User: A loop tryptophan beside a proline marks the site on my target, a DUF4268 domain-containing protein from unclassified Boseongicola. The binder is a 93-residue minibinder.

Target: MDIDFDEAVATWLVADGQTLIAPQYPLRIGEDPAAKGPVKWPDILAVRPRDKHIFLCEVTWDKNWKKFGDKIADYREHLDNTRANLNHWLGIGDKEWEISVWYFVPEHPHVAKIRSMRPDDELGLCVTALETITPWNYTWGFRG

Starting binder: GLTFEAVMREVMKLFRRKGVKLDVPEDAAELMRLADAYVKARNEYYAAKYDDSVSEAEEKEALRRFMRAYLDLKRMILKIERDWRARERARRQ

Co-folded model of the target and the binder:
């Protein structure tokens, strides 16, 4: 029986009641938000309204560190268009919203390299080891 | 390593913090079964991860099983909470 790493991460993300997710969301990156244009496919789009943060989640077993850097750079290259499209279609993503790439990977001695790949202050970068998500922990705790 | 007792302690602590009662015997039995499966899958994964004779394909499969056990247990925790909250809403009406 195959287990979808994406499902595990998605379940963890939503469990705190503060995060909305869209698995397999067609992230539009075209210059004209009203037109059909090129799309990217983050594994999960996650939206946290309480602090206006959007996460482009990437869930992977892959240890190809150059590929991680290339993907982060590619998201950065299209960031302005991504904001415009998110704003047009979802009403979020204007400059008050922070956008980060969030990698979920197995813990490995070289995974710290991903944390160093942040291109600038405009695109955030988060990394979480898959082994550290547990049934009883949450991304930012429970607010009762 | 992680033990069944430790997992159950953390789950019951979570329920206490959230004010959720585990008061359906069938749910309690299933929760314990899934907690045991989670412990086993996690321990098998870490054994594979640190065993140099285990291939990358075998390690990935062990991680897949661990993540599936995580998912099953987490979904049960959320179901118990959801069902309890629904009964509380109905009782207060």
């Amino acid at each position: 029986m195959d287990i979808d790493f994406d499902e595990a991460v998605a379940t963890w993300l939503v469990a705190d009641g503060q995060t909305l997710i869209a698995p397999q969301y067609p992230l539009r990156i075209g210059e004209d938000p009203a037109a059909k244009g090129p799309v990217k496919w983050p594994d999960i789009l996650a939206v946290r309204p309480r602090d206006k943060h959007i996460f482009l989640c990437e869930v992977t077993w892959d240890k190809n560190w150059k590929k991680f850097g290339d993907k982060i750079a590619d998201y950065r290259e299209h960031l302005d268009n991504t904001r415009a499209n998110l704003n047009h279609w979802l009403g979020i993503g204007d400059k008050e919203w922070e956008i980060s790439v969030w990698y979920f990977v197995p813990e490995h001695p070289h995974v710290a390299k991903i944390r160093s790949m942040r291109p600038d202050d405009e695109l955030g970068l988060c990394v979480t080891a898959l082994e550290t998500i547990t049934p009883w922990n949450y991304t930012w705790g429970f607010r009762g | 390593g992680l033990t069944f007792e430790a997992v159950m302690r953390e789950v019951m602590k979570l329920f206490r913090r959230k004010g959720v009662k585990l008061d359906v015997p069938e749910d309690a039995a299933e929760l314990m079964r899934l907690a045991d499966a989670y412990v086993k899958a996690r321990n098998e994964y870490y054994a594979a991860k640190y065993d140099d004779s285990v291939s990358e394909a075998e390690e990935k499969e062990a991680l897949r099983r661990f993540m599936r056990a995580y998912l099953d247990l987490k979904r049960m925790i959320l179901k118990i909470e959801r069902d309890w909250r629904a009964r509380e809403r109905a009782r207060r009406q």

How do they meet?

Reply: Binder helix 1 lies against that tryptophan, target W136. Helix 2 reaches target E131, and helix 3 runs across target W61, F5, A8 and P135. All structures and binding changes here are computed predictions, not experimental observations.

User: For the first trial, does Y45F/E56Y help or hurt?

Reply: It hurts predicted binding badly. Binder Y45 hydrogen-bonds to target E131, and binder E56 forms a salt bridge with target K63. The substitutions remove the hydroxyl and the charge that serve those pairings. The variant cannot be placed reliably on the target, and either loss could be responsible.

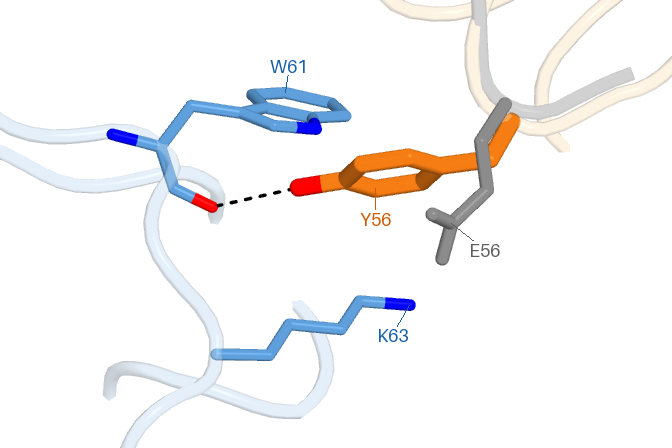
E56Y near target W61 and K63, with the old side chain gray, the new one orange and target residues blue. In every panel, a dashed line is a polar contact in that particular model; a bond that most other predictions lack is treated as absent in the text.

User: After Y38F/Y45I, does the binder attach better?

Reply: No, it is predicted to attach far less well. Binder Y38 normally rests against target P135 and W136, but this variant has no dependable placement. Both trials remove the binder's Y45, suggesting that its hydrogen bond matters, though neither isolates it.

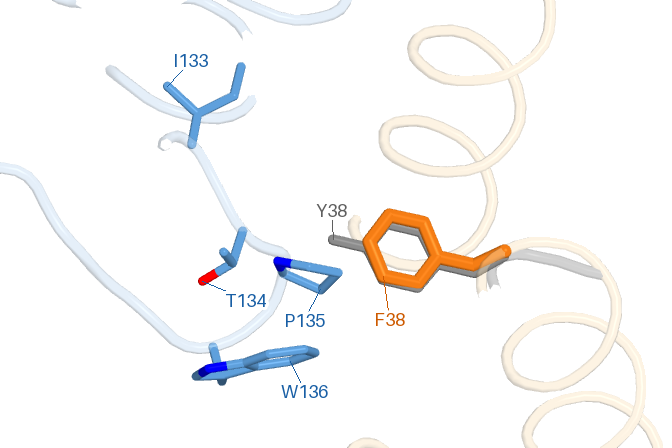
Y38F, laid onto the earlier design's pose, near target P135 and W136.

User: True or false: Y70M/W84Y makes it a weaker binder.

Reply: False, it is predicted to become stronger, and this is now the current lead. On helix 3, M70 touches target A8, I133, T134 and P135, as tyrosine did, while binder position 84 makes no lasting contact either way. Hydrogen bonds appear from binder Y46 to target E107 and from binder K74 to the target's N137 backbone. Flexible methionine may let the surfaces settle together, but the credit belongs to the pair.

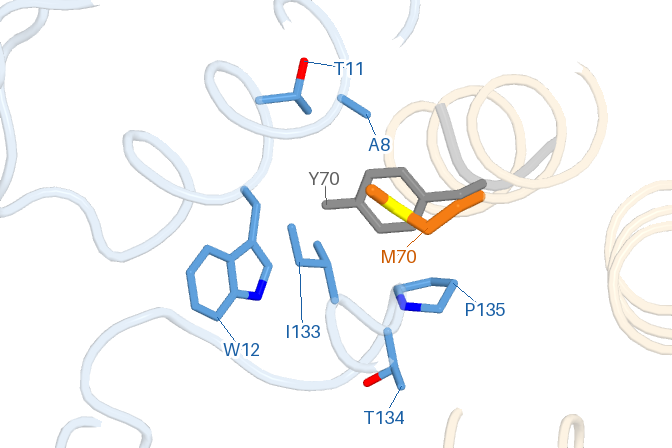
Y70M with target A8, I133, T134 and P135.

User: I'm thinking about E10V/K74M on that lead. Worth it?

Reply: Probably not; binding is predicted to fall. Binder V10 still meets target W136. M74 keeps target T11, W12 and P135, but loses Y138 and the backbone hydrogen bonds to P135 and N137. Binder L14 also slips off W136. The two substitutions' effects cannot be separated.

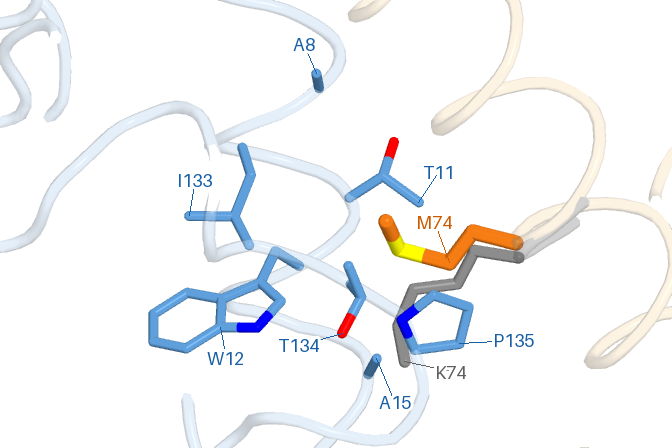
K74M with target T11, W12 and P135.

User: Does K74L alone help or hurt?

Reply: It helps predicted binding and joins the current lead. Leucine also gives up the hydrogen bonds, but keeps target T11, W12, P135 and Y138 and adds A15. This largely nonpolar patch seems to reward a well-fitting hydrophobic side chain, which avoids the cost of burying a charge.

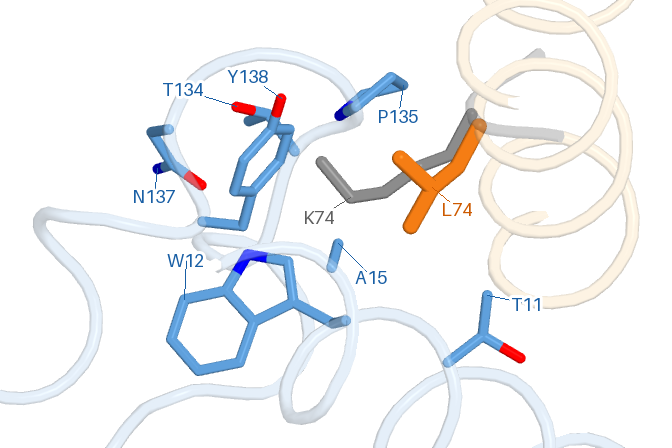
K74L with target T11, W12, A15, P135 and Y138.

User: Does the binder attach better after K18R/E59L?

Reply: No, about as before in the predictions, so neither is kept. Binder K18's hydrogen bond to target Y138 gives way to a glancing contact with Y138 and T139. L59 leans on target W61 as glutamate did, suggesting that this contact needs no negative charge.

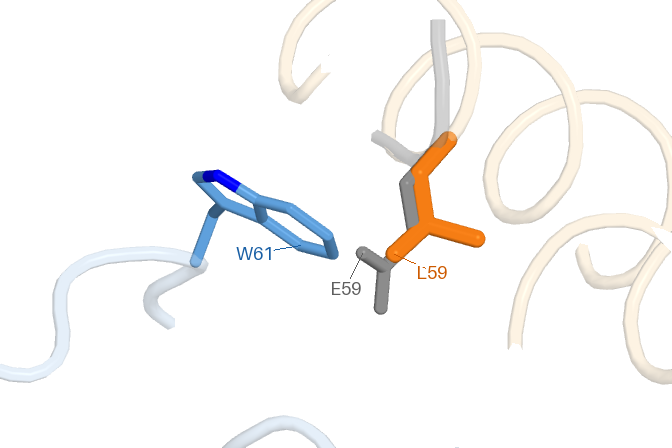
E59L beside target W61.

User: True or false: L63V/M70Q weakens binding.

Reply: True, predicted binding becomes much weaker. The shorter V63 keeps target F5 and W61 but no longer reaches P106. Q70 gains a hydrogen bond to the target's I133 backbone while losing A8 and T134. The new bond probably cannot repay the lost packing.

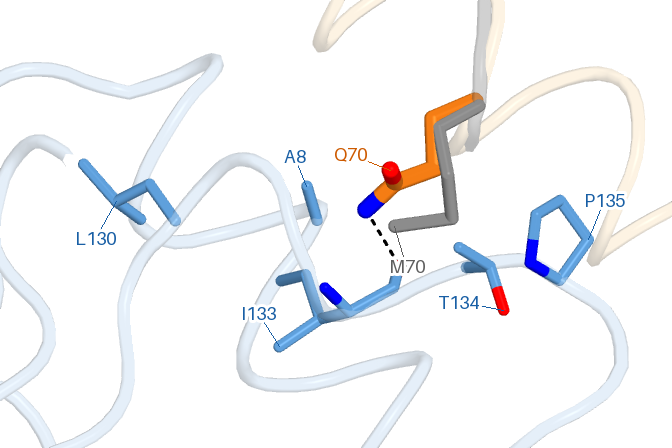
M70Q with target A8, I133, T134 and P135.

User: Is Y38S/L78H worth making?

Reply: Probably not; a steep fall in binding is predicted. Serine lacks the ring that covered target P135 and W136. H78 still touches target A15, but offers a polar ring to a methyl group. Binder M70 also loses target A8 and I133, so the disturbance appears to spread.

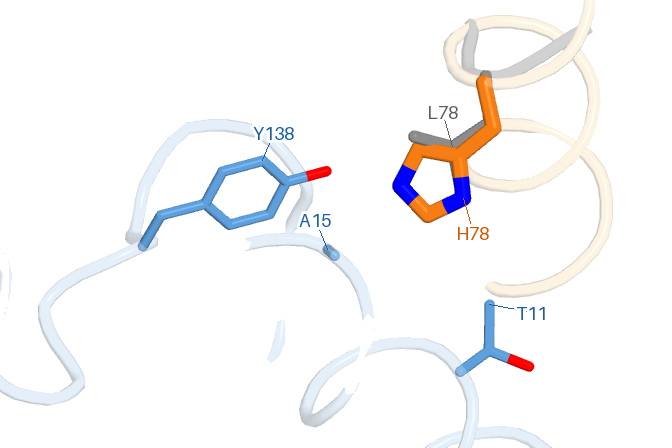
L78H with target T11, A15 and Y138.

User: Does Y46H/L73Y help or hurt?

Reply: It hurts, by a large predicted margin. Binder position 46 loses its contact with target E131, while Y73 sits against target P135 as leucine did. Tyrosine may be too bulky there, but the contacts do not settle the cause.

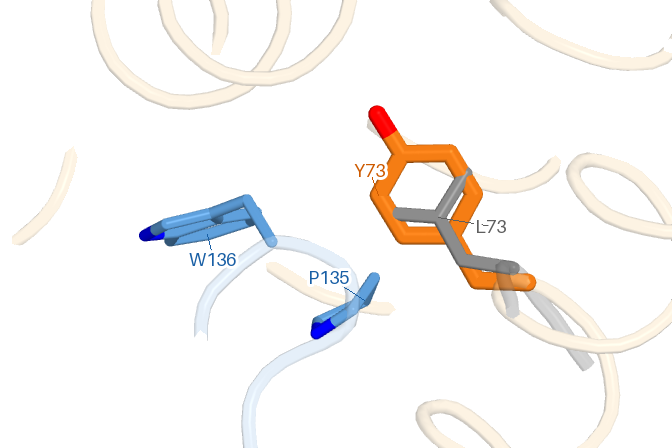
L73Y beside target P135 and W136.

User: Is attachment better after E59R/L78F?

Reply: No, it is expected to be far poorer. R59 stays on target W61, and F78 adds target T11 to A15, while binder M70 loses target T134. These modest changes do not explain so large a drop; the reversed charge or the bigger ring might.

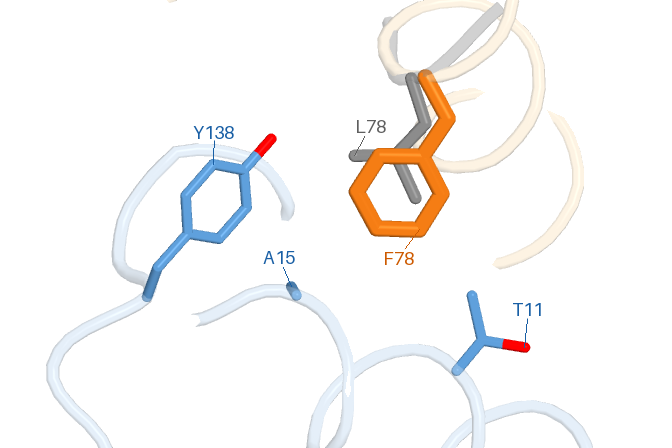
L78F with target T11, A15 and Y138.

User: True or false: S53D makes it a weaker binder.

Reply: False; its computed binding barely shifts, and the current lead stays. This binder loop position has no stable contact with the target as serine or aspartate.

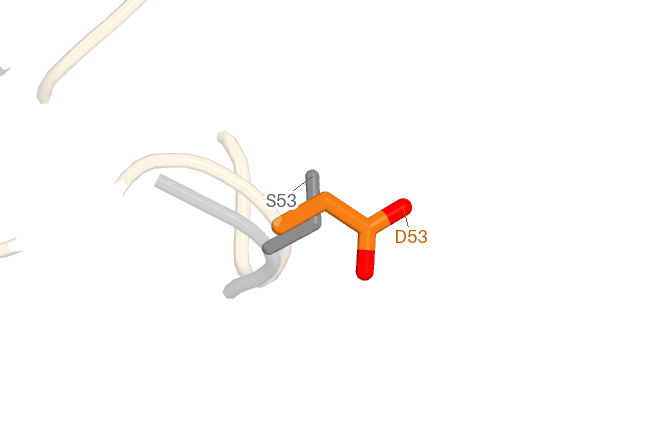
S53D, with no target residue close enough to draw.

User: What about M70L? Worth it?

Reply: Probably not; binding is predicted to fall sharply. Leucine retains target I133, T134 and P135 but misses A8, which tyrosine and methionine both reach and glutamine also misses. This single substitution suggests that being hydrophobic is not enough: the position needs reach as well.

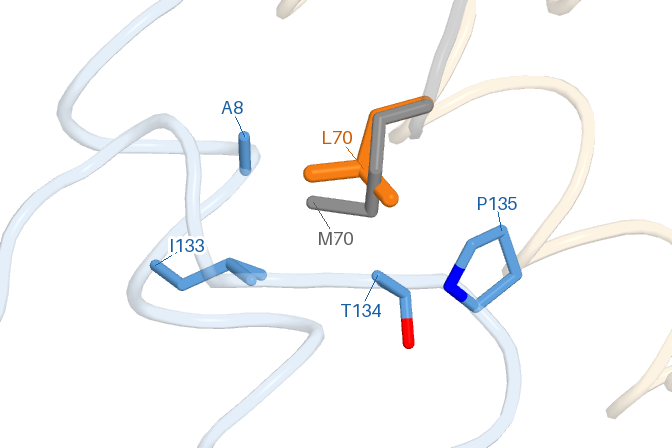
M70L with target A8, I133, T134 and P135.

User: Does V7A/K60Y help or hurt?

Reply: It helps in the predictions, and both enter the current lead. Y60 keeps lysine's contacts with target F5 and W61 and adds a hydrogen bond to D2. Binder A7 still touches target W136, now joined by binder V11, and binder R64 gains a salt bridge to target D4. Tyrosine plausibly suits aromatic neighbours beside an acid, though V7A may contribute.

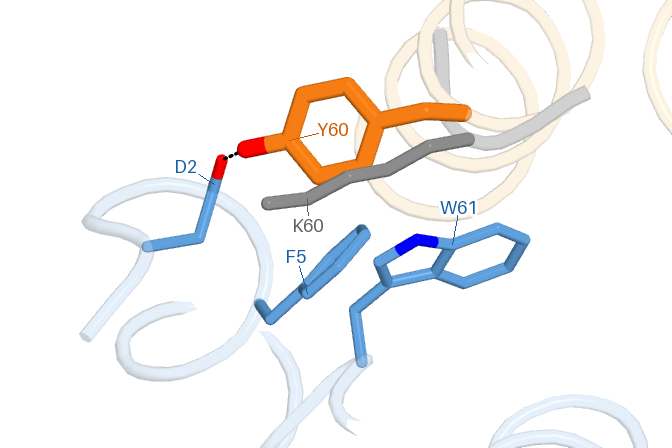
K60Y with target D2, F5 and W61.

User: Does that lead attach better with K49S/R64H?

Reply: No, it is modelled as attaching far less well. Serine loses K49's salt bridge to target E131 and its hydrogen bond to the E107 backbone. H64 touches target I3 and F5 but lacks arginine's salt bridges to D2 and D4. Removing positive partners from these acids is the likely cost.

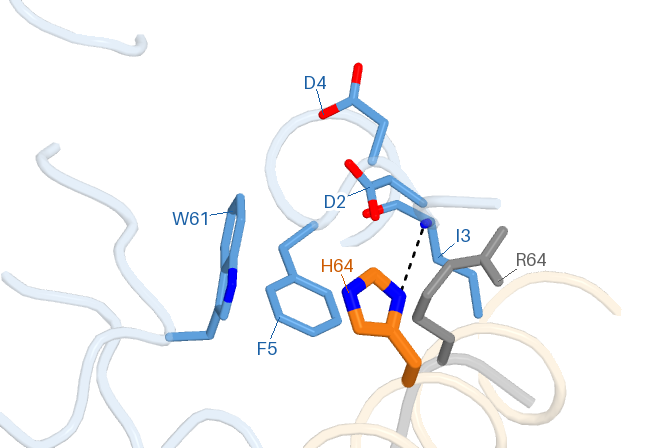
R64H with target D2, I3, D4 and F5.

User: True or false: K18L weakens binding.

Reply: True, it is predicted to weaken. Binder K18 only grazes target Y138 in this lead, and leucine has no lasting contact. Nearby, binder L14 trades target Y138 for W140, a shift that may account for the decline.

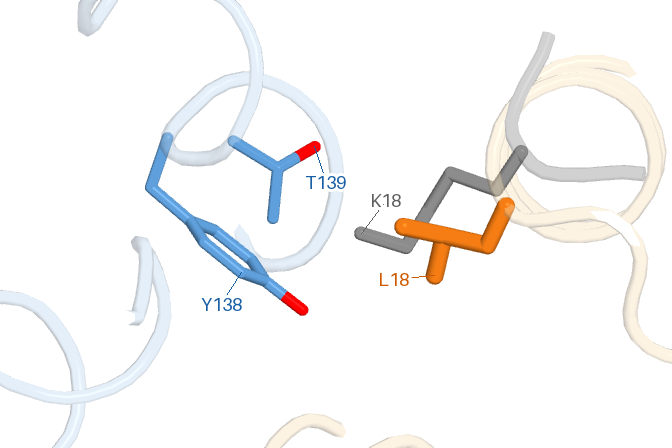
K18L near target Y138 and T139.

User: I'm considering E59Y. Worth it?

Reply: Probably not; weaker binding is expected. Tyrosine leaves target W61 and merely brushes P106. Binder L63 loses both of those residues, and binder R64 loses its salt bridge to target D4. The ring may be crowding its neighbours.

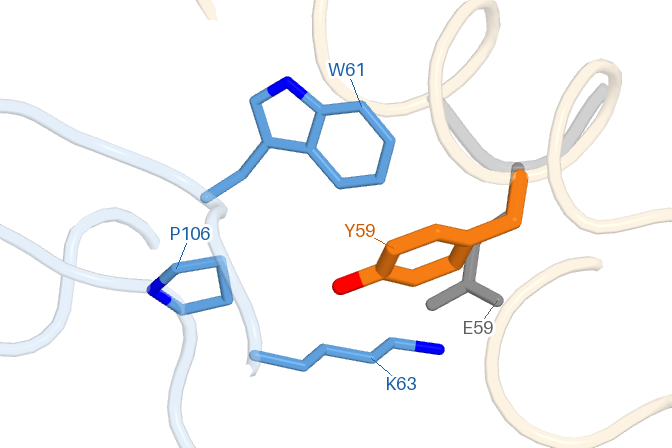
E59Y with target W61, K63 and P106.

User: Does V11Q/E59G help or hurt?

Reply: It hurts predicted binding. Q11 stays against target W136 and adds a hydrogen bond to it, but G59 scarcely reaches target W61. Glycine removes packing surface and tends to loosen helices, although a polar residue at binder position 11 could also cost something.

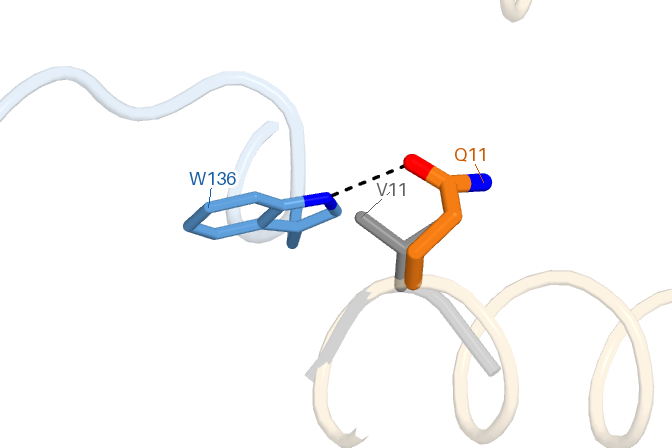
V11Q beside target W136.

User: Does the binder attach better after M12L?

Reply: No, predicted attachment is about as before, and the substitution is not kept. Neither side chain at this helix 1 position steadily engages the target.

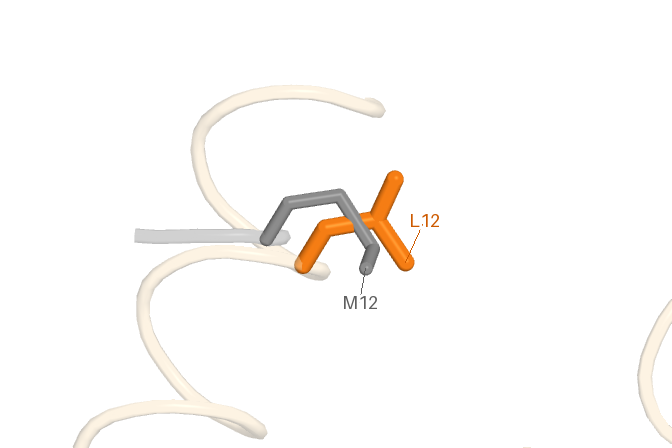
M12L, with no target residue near enough to show.

User: True or false: Y46E makes it a weaker binder.

Reply: False; predicted binding hardly moves, and the current lead stands. The contact with target E131 disappears, while binder R42 gains a hydrogen bond to that residue's backbone. Y46 thus looks replaceable, which casts some suspicion on L73Y in the earlier pair.

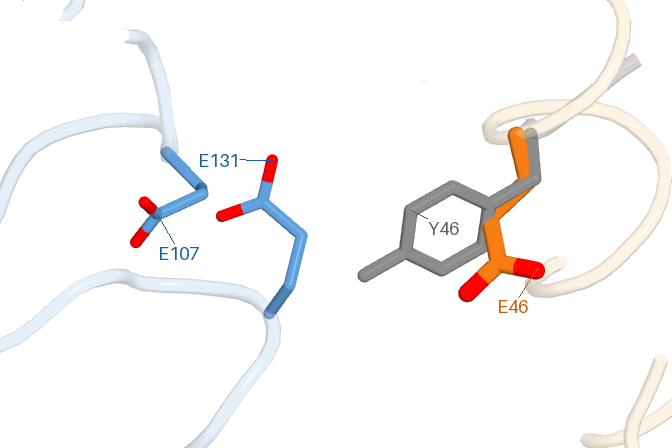
Y46E near target E107 and E131.

User: Which design is best overall?

Reply: The one carrying V7A/K60Y/Y70M/K74L/W84Y. It is predicted to bind far better than the start, with a confidently modelled interface.

Final binder: GLTFEAAMREVMKLFRRKGVKLDVPEDAAELMRLADAYVKARNEYYAAKYDDSVSEAEEYEALRRFMRAMLDLLRMILKIERDYRARERARRQ

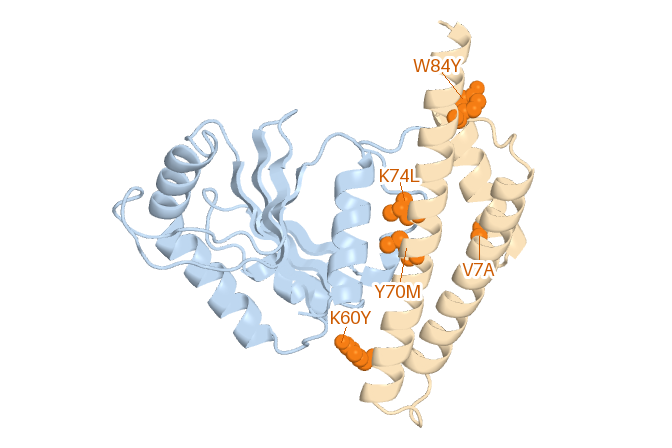
The final complex, with the target pale blue, the binder pale orange and side chains that differ from the start as orange spheres.

User: What does this target want from a binder?

Reply: The predictions favor closely fitted nonpolar side chains along binder helix 3. The clearest cases are leucine at 74, against target T11, W12, P135 and Y138, and methionine at 70, spanning target A8 to P135. Paired trials also support tyrosine at 60 and leucine at 63 against target F5 and W61. Around target W136, the favored design uses binder Y38 and the helix 1 face of A7, E10, V11 and L14.

The target's acids appear to want polar or positive partners: binder Y45 and K49 for target E131, and binder R64 for target D2 and D4, though this also rests on paired substitutions.

The predictions disfavor leucine at binder positions 70 and 18 and tyrosine at 59, and less certainly a polar side chain at 70 or rings at 73 and 78. Across these trials, preserving the packing seems to count for more than adding a hydrogen bond.